# Nanobody mutations against Aliarcobacter cryaerophilus DnaJ

Target sequence, from the molecular chaperone DnaJ: MNYDDFIKAVELFGIISNMSKKDIKKRYLKLSKKYHPDMSGGSNEKFMELKKSYEILQEYMDSYNFSFEESEFKKQFPAFTNYKNWVK

Starting nanobody, numbered sequentially along the chain: EVQLVESGGGLVQAGGSLRLSCAASGSTLGAFSSRWYRQAPGKQRELVASITSDGFTGYVDSVKGRFTISRDNAENTLYLQMNSLKPEDTAVYYCWDMEYVGGFVSYWGQGTQVTVSS

The target site comprised helical residues between Lys8 and Phe13, loop residues Gly14, Ile15, Ile16 and Met19, and further helical stretches spanning Arg27 to Tyr35 and Glu45 to Ser53. All structures and mutation effects were computed rather than measured.

## Alanine 31 to isoleucine, tryptophan 96 to aspartate

In the starting design, the first lead, the backbone of CDR1 Ala31 hydrogen-bonded to target Tyr35, and CDR3 Trp96 packed against target Glu11. The variant's predicted affinity trailed the lead's, and no reliable binding pose emerged. Replacing a large ring with a negative charge beside a glutamate may have been unfavorable.

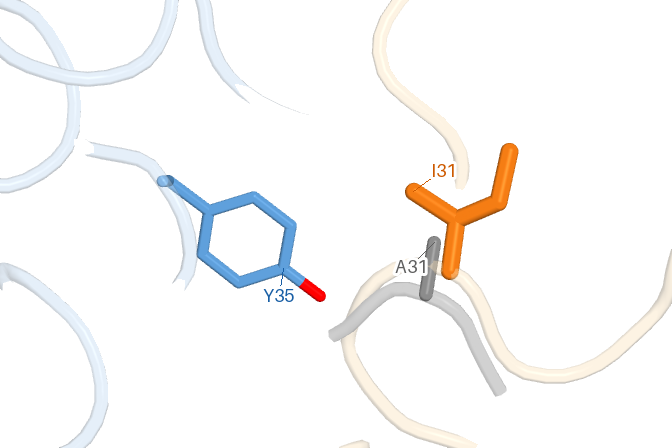
Alanine 31 to isoleucine near target Tyr35, with the old side chain gray, the new one orange and target residues blue. Each close-up shows one of several predicted models, with close polar atoms joined by dashes; some don't hold up in repeat predictions, and the text doesn't count them.

## Phenylalanine 32 to isoleucine, tyrosine 100 to phenylalanine

CDR1 Phe32 lay against target Leu12, Tyr35 and Lys46, and CDR3 Tyr100 against target Glu45, Lys46 and Glu49. Carrying both mutations, the binder was predicted to bind far better and became the current lead. Ile32 gave up Leu12, while Phe100 kept all three partners. Binder Thr52 and Ser53 gained hydrogen bonds to target Arg27 and Tyr35 respectively, suggesting that the trimmed side chains let the nanobody seat better.

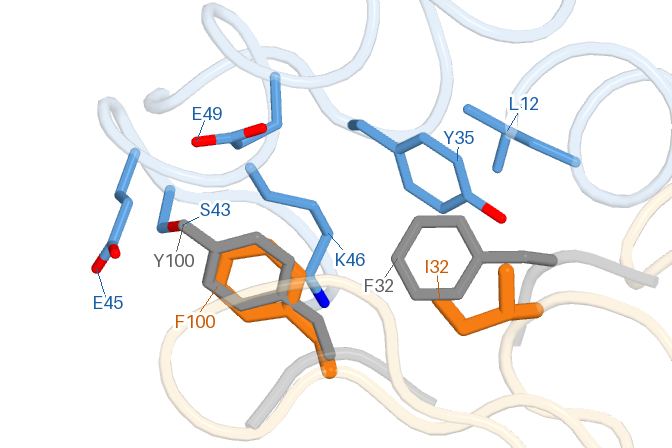
Tyrosine 100 to phenylalanine and phenylalanine 32 to isoleucine, with target Leu12, Tyr35, Glu45, Lys46 and Glu49.

## Arginine 35 to histidine, tyrosine 59 to tryptophan

CDR1 Arg35 packed on target Glu11 and hydrogen-bonded to the backbone of target Ile15. CDR2 Tyr59 only grazed target Ile16. Following these mutations, the binder was expected to bind far less tightly and could not be placed with confidence. Histidine may have been too short to replace arginine's backbone bond.

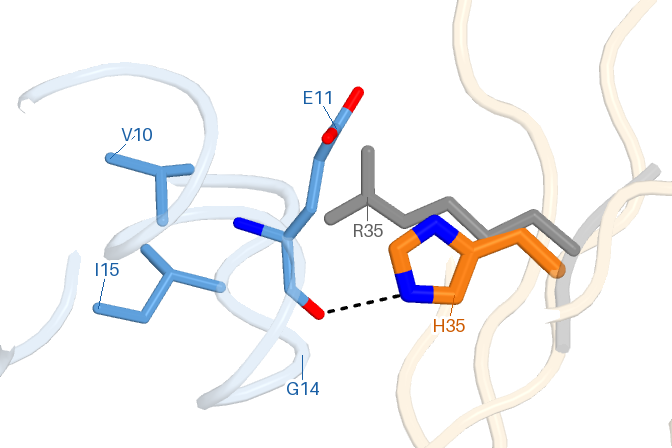
Arginine 35 to histidine, with target Val10, Glu11, Gly14 and Ile15.

## Threonine 28 to aspartate, serine 33 to alanine, serine 53 to glycine

In CDR1, Thr28 had no lasting contact, and Ser33 hydrogen-bonded to the backbone of target Glu11. CDR2 Ser53 touched target Lys34 and hydrogen-bonded to target Tyr35. In silico, affinity improved, and this variant became the current lead. Asp28 stayed free and both serine bonds disappeared, while binder Phe56 reached target Gly14. Smaller residues may have eased the fit, though the contacts did not clearly explain the gain.

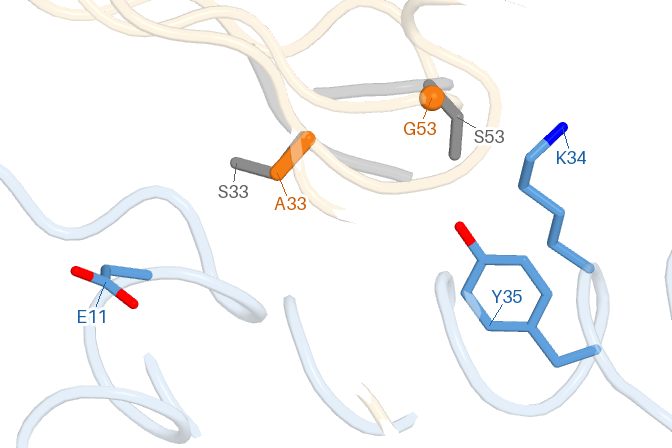
Serine 53 to glycine and serine 33 to alanine, with target Glu11, Lys34 and Tyr35.

## Alanine 33 to leucine, arginine 35 to lysine

In CDR1, Ala33 brushed target Glu11, and Arg35 held target Glu11 and the Ile15 backbone. The variant was flagged as probably far looser than the current lead. Leu33 packed on target Glu11 and Gly14, and Lys35 formed a salt bridge with Glu11. However, the Ile15 bond and CDR1's contacts with target Tyr35 vanished, suggesting that the loop had shifted unfavorably.

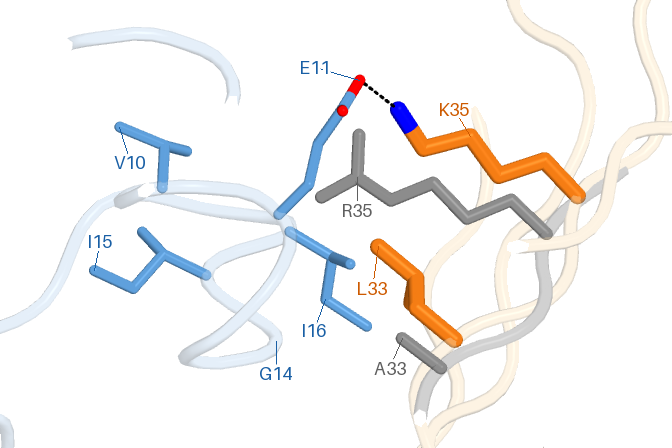
Arginine 35 to lysine and alanine 33 to leucine, with target Glu11, Gly14, Ile15 and Ile16.

## Alanine 33 to histidine, aspartate 54 to glutamate, phenylalanine 104 to tyrosine

Binder Ala33 lay near target Glu11. CDR2 Asp54 formed a salt bridge with target Arg27 and touched Lys30, while CDR3 Phe104 packed on target Leu12 and Glu49. The computed affinity fell far below the current lead's, with no dependable pose. Each mutation added size, so crowding was plausible.

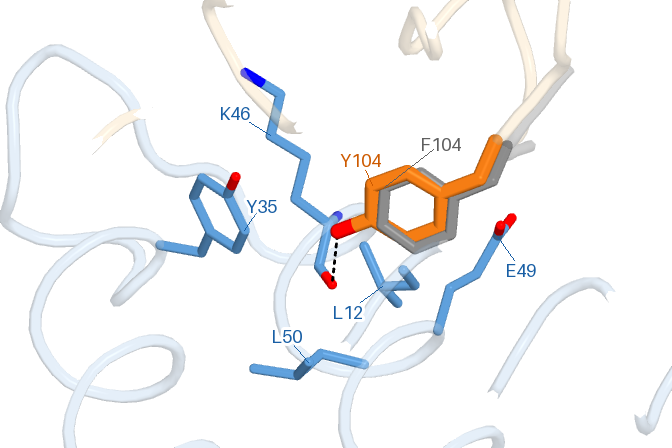
Phenylalanine 104 to tyrosine, with target Leu12, Tyr35, Lys46, Glu49 and Leu50.

## Phenylalanine 56 to proline, glycine 58 to serine

In CDR2, Phe56 covered target Gly14, Met19 and Arg27, and Gly58 skimmed target Ile16. With these mutations, the binder was predicted to bind far worse, and its position was uncertain. Proline removed a broad aromatic surface and may also have distorted the loop.

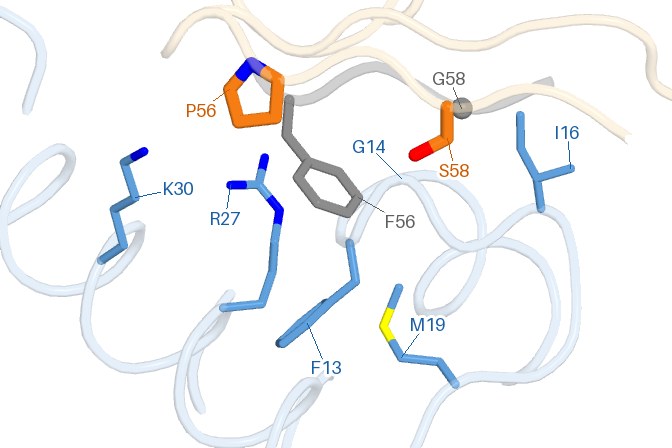
Phenylalanine 56 to proline and glycine 58 to serine, with target Gly14, Ile16, Met19 and Arg27.

## Glycine 58 to asparagine, phenylalanine 100 to tyrosine

Binder Gly58 made slight contact with target Ile16, and Phe100 rested on target Glu45, Lys46 and Glu49. The mutated binder was expected to bind far less tightly. Asn58 hydrogen-bonded to the target's Gly14 backbone and packed on Ile16, while Tyr100 added a hydrogen bond to Glu49. Binder Phe56 lost Gly14, perhaps displaced by the asparagine.

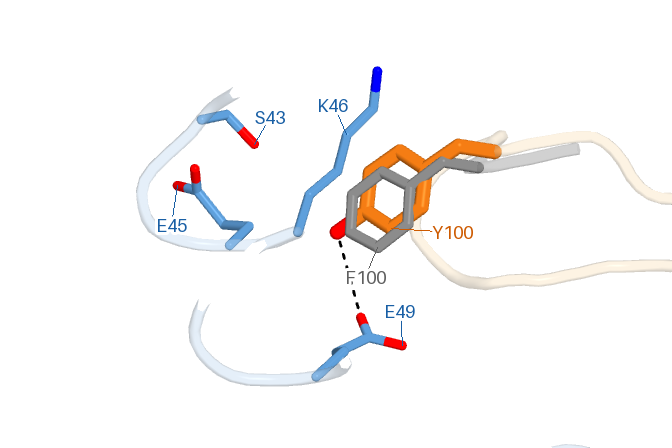
Phenylalanine 100 to tyrosine, with target Ser43, Glu45, Lys46 and Glu49.

## Serine 50 to alanine, phenylalanine 100 to arginine

CDR2 Ser50 lightly touched target Gly14 and Ile16, and binder Phe100 spanned target Glu45, Lys46 and Glu49. In silico, affinity declined sharply, and no convincing complex formed. Arginine might have paired with the glutamates, but it also put a positive charge near Lys46 and removed a flat packing surface.

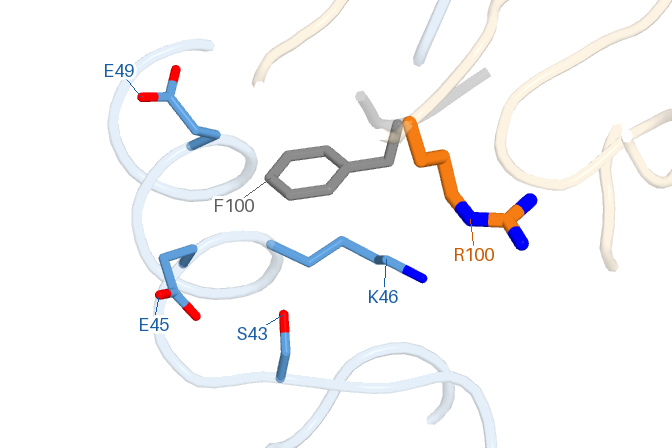
Phenylalanine 100 to arginine, laid onto the earlier design's pose, with target Glu45, Lys46 and Glu49.

## Serine 50 to leucine, phenylalanine 56 to tryptophan, phenylalanine 100 to valine

Binder Ser50 bordered target Gly14 and Ile16, Phe56 contacted target Gly14, Met19 and Arg27, and Phe100 contacted target Glu45, Lys46 and Glu49. This combination was predicted to be much looser. Leu50 packed on Gly14 and Ile16, but Trp56 kept only Arg27, Val100 lost Glu49, and binder Arg35 released target Ile15. New backbone bonds to target Tyr35 and Glu45 apparently could not compensate.

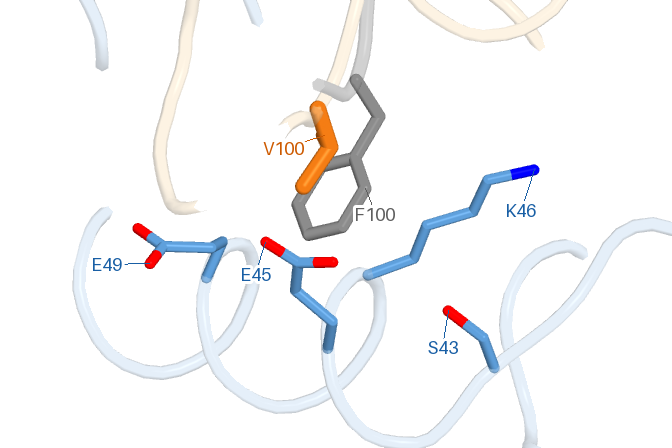
Phenylalanine 100 to valine, with target Ser43, Glu45, Lys46 and Glu49.

## Aspartate 28 to isoleucine, isoleucine 32 to phenylalanine

In CDR1, Asp28 had no persistent partner, and Ile32 packed on target Tyr35. The predicted affinity roughly equaled the current lead's, and the lead was kept. Ile28 remained free, while Phe32 added target Leu12 and Lys46. Position 32 seemed to accept either hydrophobic residue.

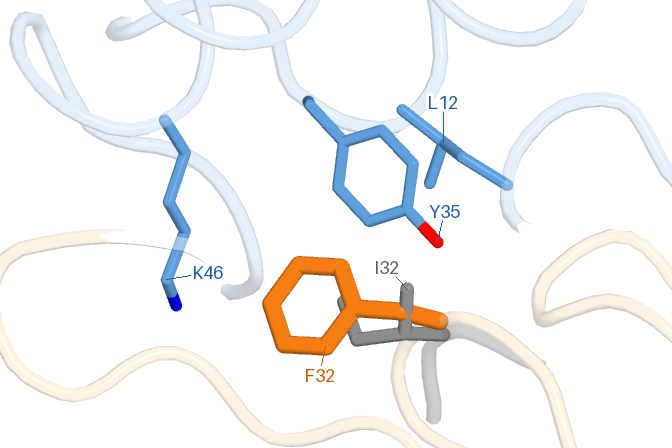
Isoleucine 32 to phenylalanine, with target Leu12, Tyr35 and Lys46.

## Leucine 29 to glutamine, glycine 30 to aspartate

Neither CDR1 residue consistently touched the target. Carrying both mutations, the binder was predicted to bind better and became the current lead. Gln29 just reached target Lys46, and Asp30 had no stable contact. Binder Met98 gained target Lys8, while Ala31 lost its bond to target Tyr35. The added negative charge may have suited the target's lysines, but the contacts offered little explanation.

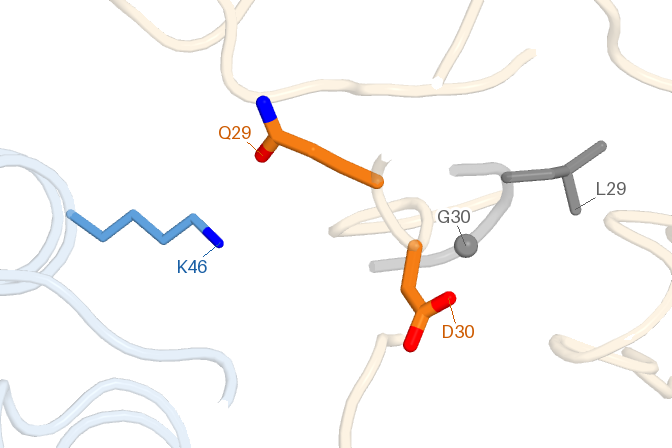
Leucine 29 to glutamine and glycine 30 to aspartate near target Lys46, with the old binder laid onto the new pose.

## Glutamine 29 to leucine, phenylalanine 100 to tyrosine

Binder Gln29 grazed target Lys46, and Phe100 lay across target Glu45, Lys46 and Glu49. Following these reversions, the binder was expected to bind about as tightly as the current lead, which stayed. Leu29 made no lasting contact, Tyr100 hydrogen-bonded to Glu49, and binder Asp30 formed a salt bridge with Lys46. Tyrosine therefore seemed tolerable at position 100 here.

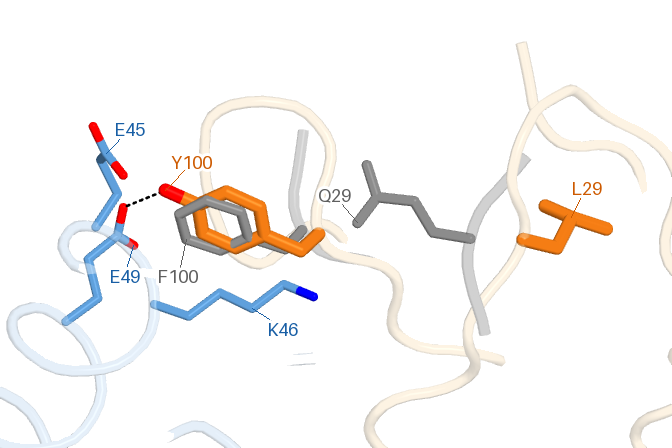
Phenylalanine 100 to tyrosine and glutamine 29 to leucine, with target Glu45, Lys46 and Glu49.

## Threonine 52 to serine, phenylalanine 100 to arginine

CDR2 Thr52 hydrogen-bonded to target Arg27, and binder Phe100 covered target Glu45, Lys46 and Glu49. In silico, affinity dropped steeply, leaving no trustworthy pose. Serine retained a hydroxyl, so suspicion fell more on Arg100, though it was never tested alone.

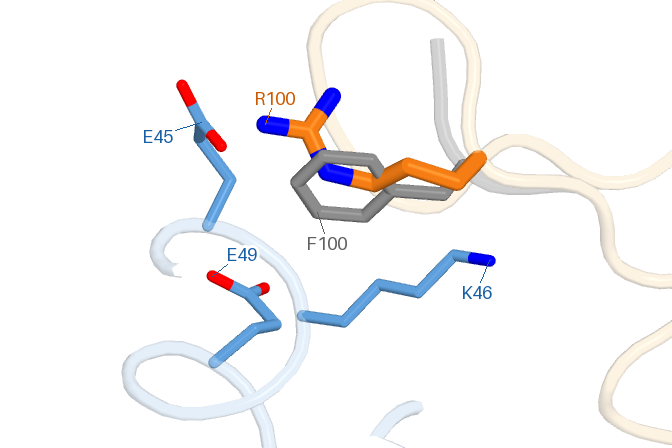
Phenylalanine 100 to arginine, with target Glu45, Lys46 and Glu49.

## Serine 50 to glutamate, aspartate 54 to glutamate, tryptophan 96 to alanine

Binder Ser50 skirted target Gly14 and Ile16, Asp54 paired with target Arg27 and touched Leu31, and Trp96 rested on target Glu11. The variant was flagged as probably far looser, with its placement unresolved. A charge beside Ile16, a longer acid at Arg27 or the missing tryptophan ring could each have contributed.

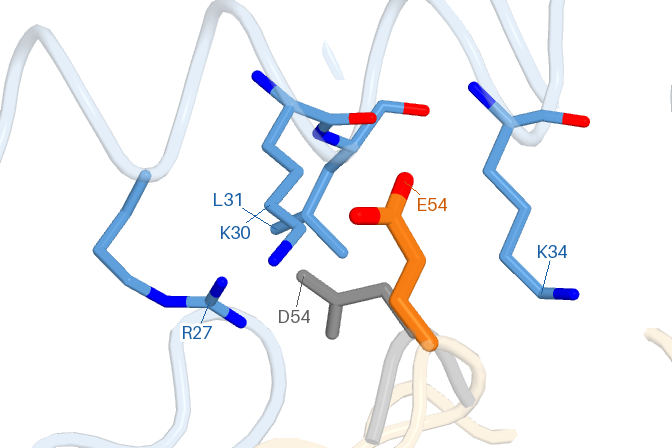
Aspartate 54 to glutamate, laid onto the earlier design's pose, with target Arg27, Lys30, Leu31 and Lys34.

## Phenylalanine 56 to leucine, phenylalanine 100 to tyrosine

Binder Phe56 packed on target Gly14, Met19 and Arg27, and Phe100 on target Glu45, Lys46 and Glu49. The predicted affinity trailed the current lead's by a wide margin. Leu56 retained only Arg27, and Tyr100 only Lys46. Since Tyr100 had been tolerated alongside Leu29, losing the ring at position 56 was the likelier cause.

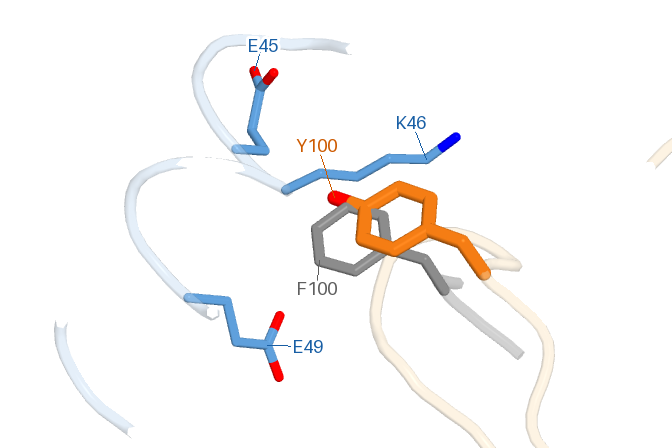
Phenylalanine 100 to tyrosine, with target Glu45, Lys46 and Glu49.

## The resulting design and the target's preferences

The best design carried Asp28, Gln29, Asp30, Ile32, Ala33, Gly53 and Phe100. It had a confidently modelled interface and was predicted to bind far better than the start.

Final sequence: EVQLVESGGGLVQAGGSLRLSCAASGSDQDAIASRWYRQAPGKQRELVASITGDGFTGYVDSVKGRFTISRDNAENTLYLQMNSLKPEDTAVYYCWDMEFVGGFVSYWGQGTQVTVSS

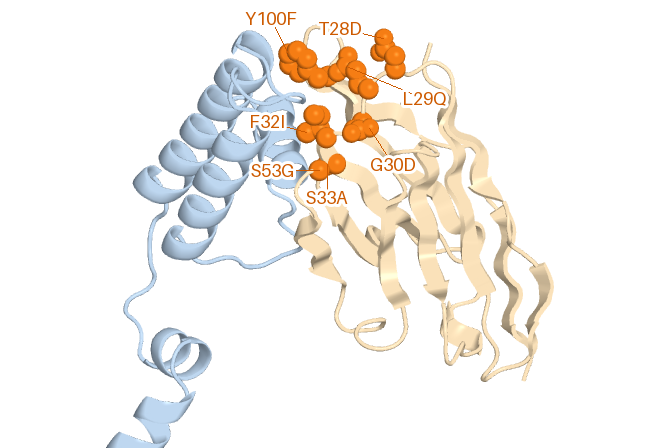
The final complex, with the target pale blue, the binder pale orange and side chains differing from the start as orange spheres.

Mutations always came in groups, so preferences at single positions remained inferences. The predictions favored aromatic rings on the binder: Phe56 against target Gly14, Met19 and Arg27, Trp96 against Glu11, Phe100 across Glu45, Lys46 and Glu49, and Phe104 against Leu12 and Glu49. Nonpolar binder residues completed the packing, with isoleucine or phenylalanine 32 on target Tyr35, framework Leu47 on Ile16, and Met98 on Lys8 and Leu12.

The favored polar anchors were binder Arg35 at the target's Ile15 backbone, and binder Thr52 and Asp54 at target Arg27. Small residues suited binder positions 33, 50, 53 and 58, and polar or acidic ones suited 28 to 30.

The predictions argued against variants that enlarged binder positions 33, 50 or 58, replaced Arg35, Asp54, Phe56 or Trp96, or put a nonaromatic residue at 100. Extra hydrogen bonds and salt bridges did not rescue variants that disturbed these contacts.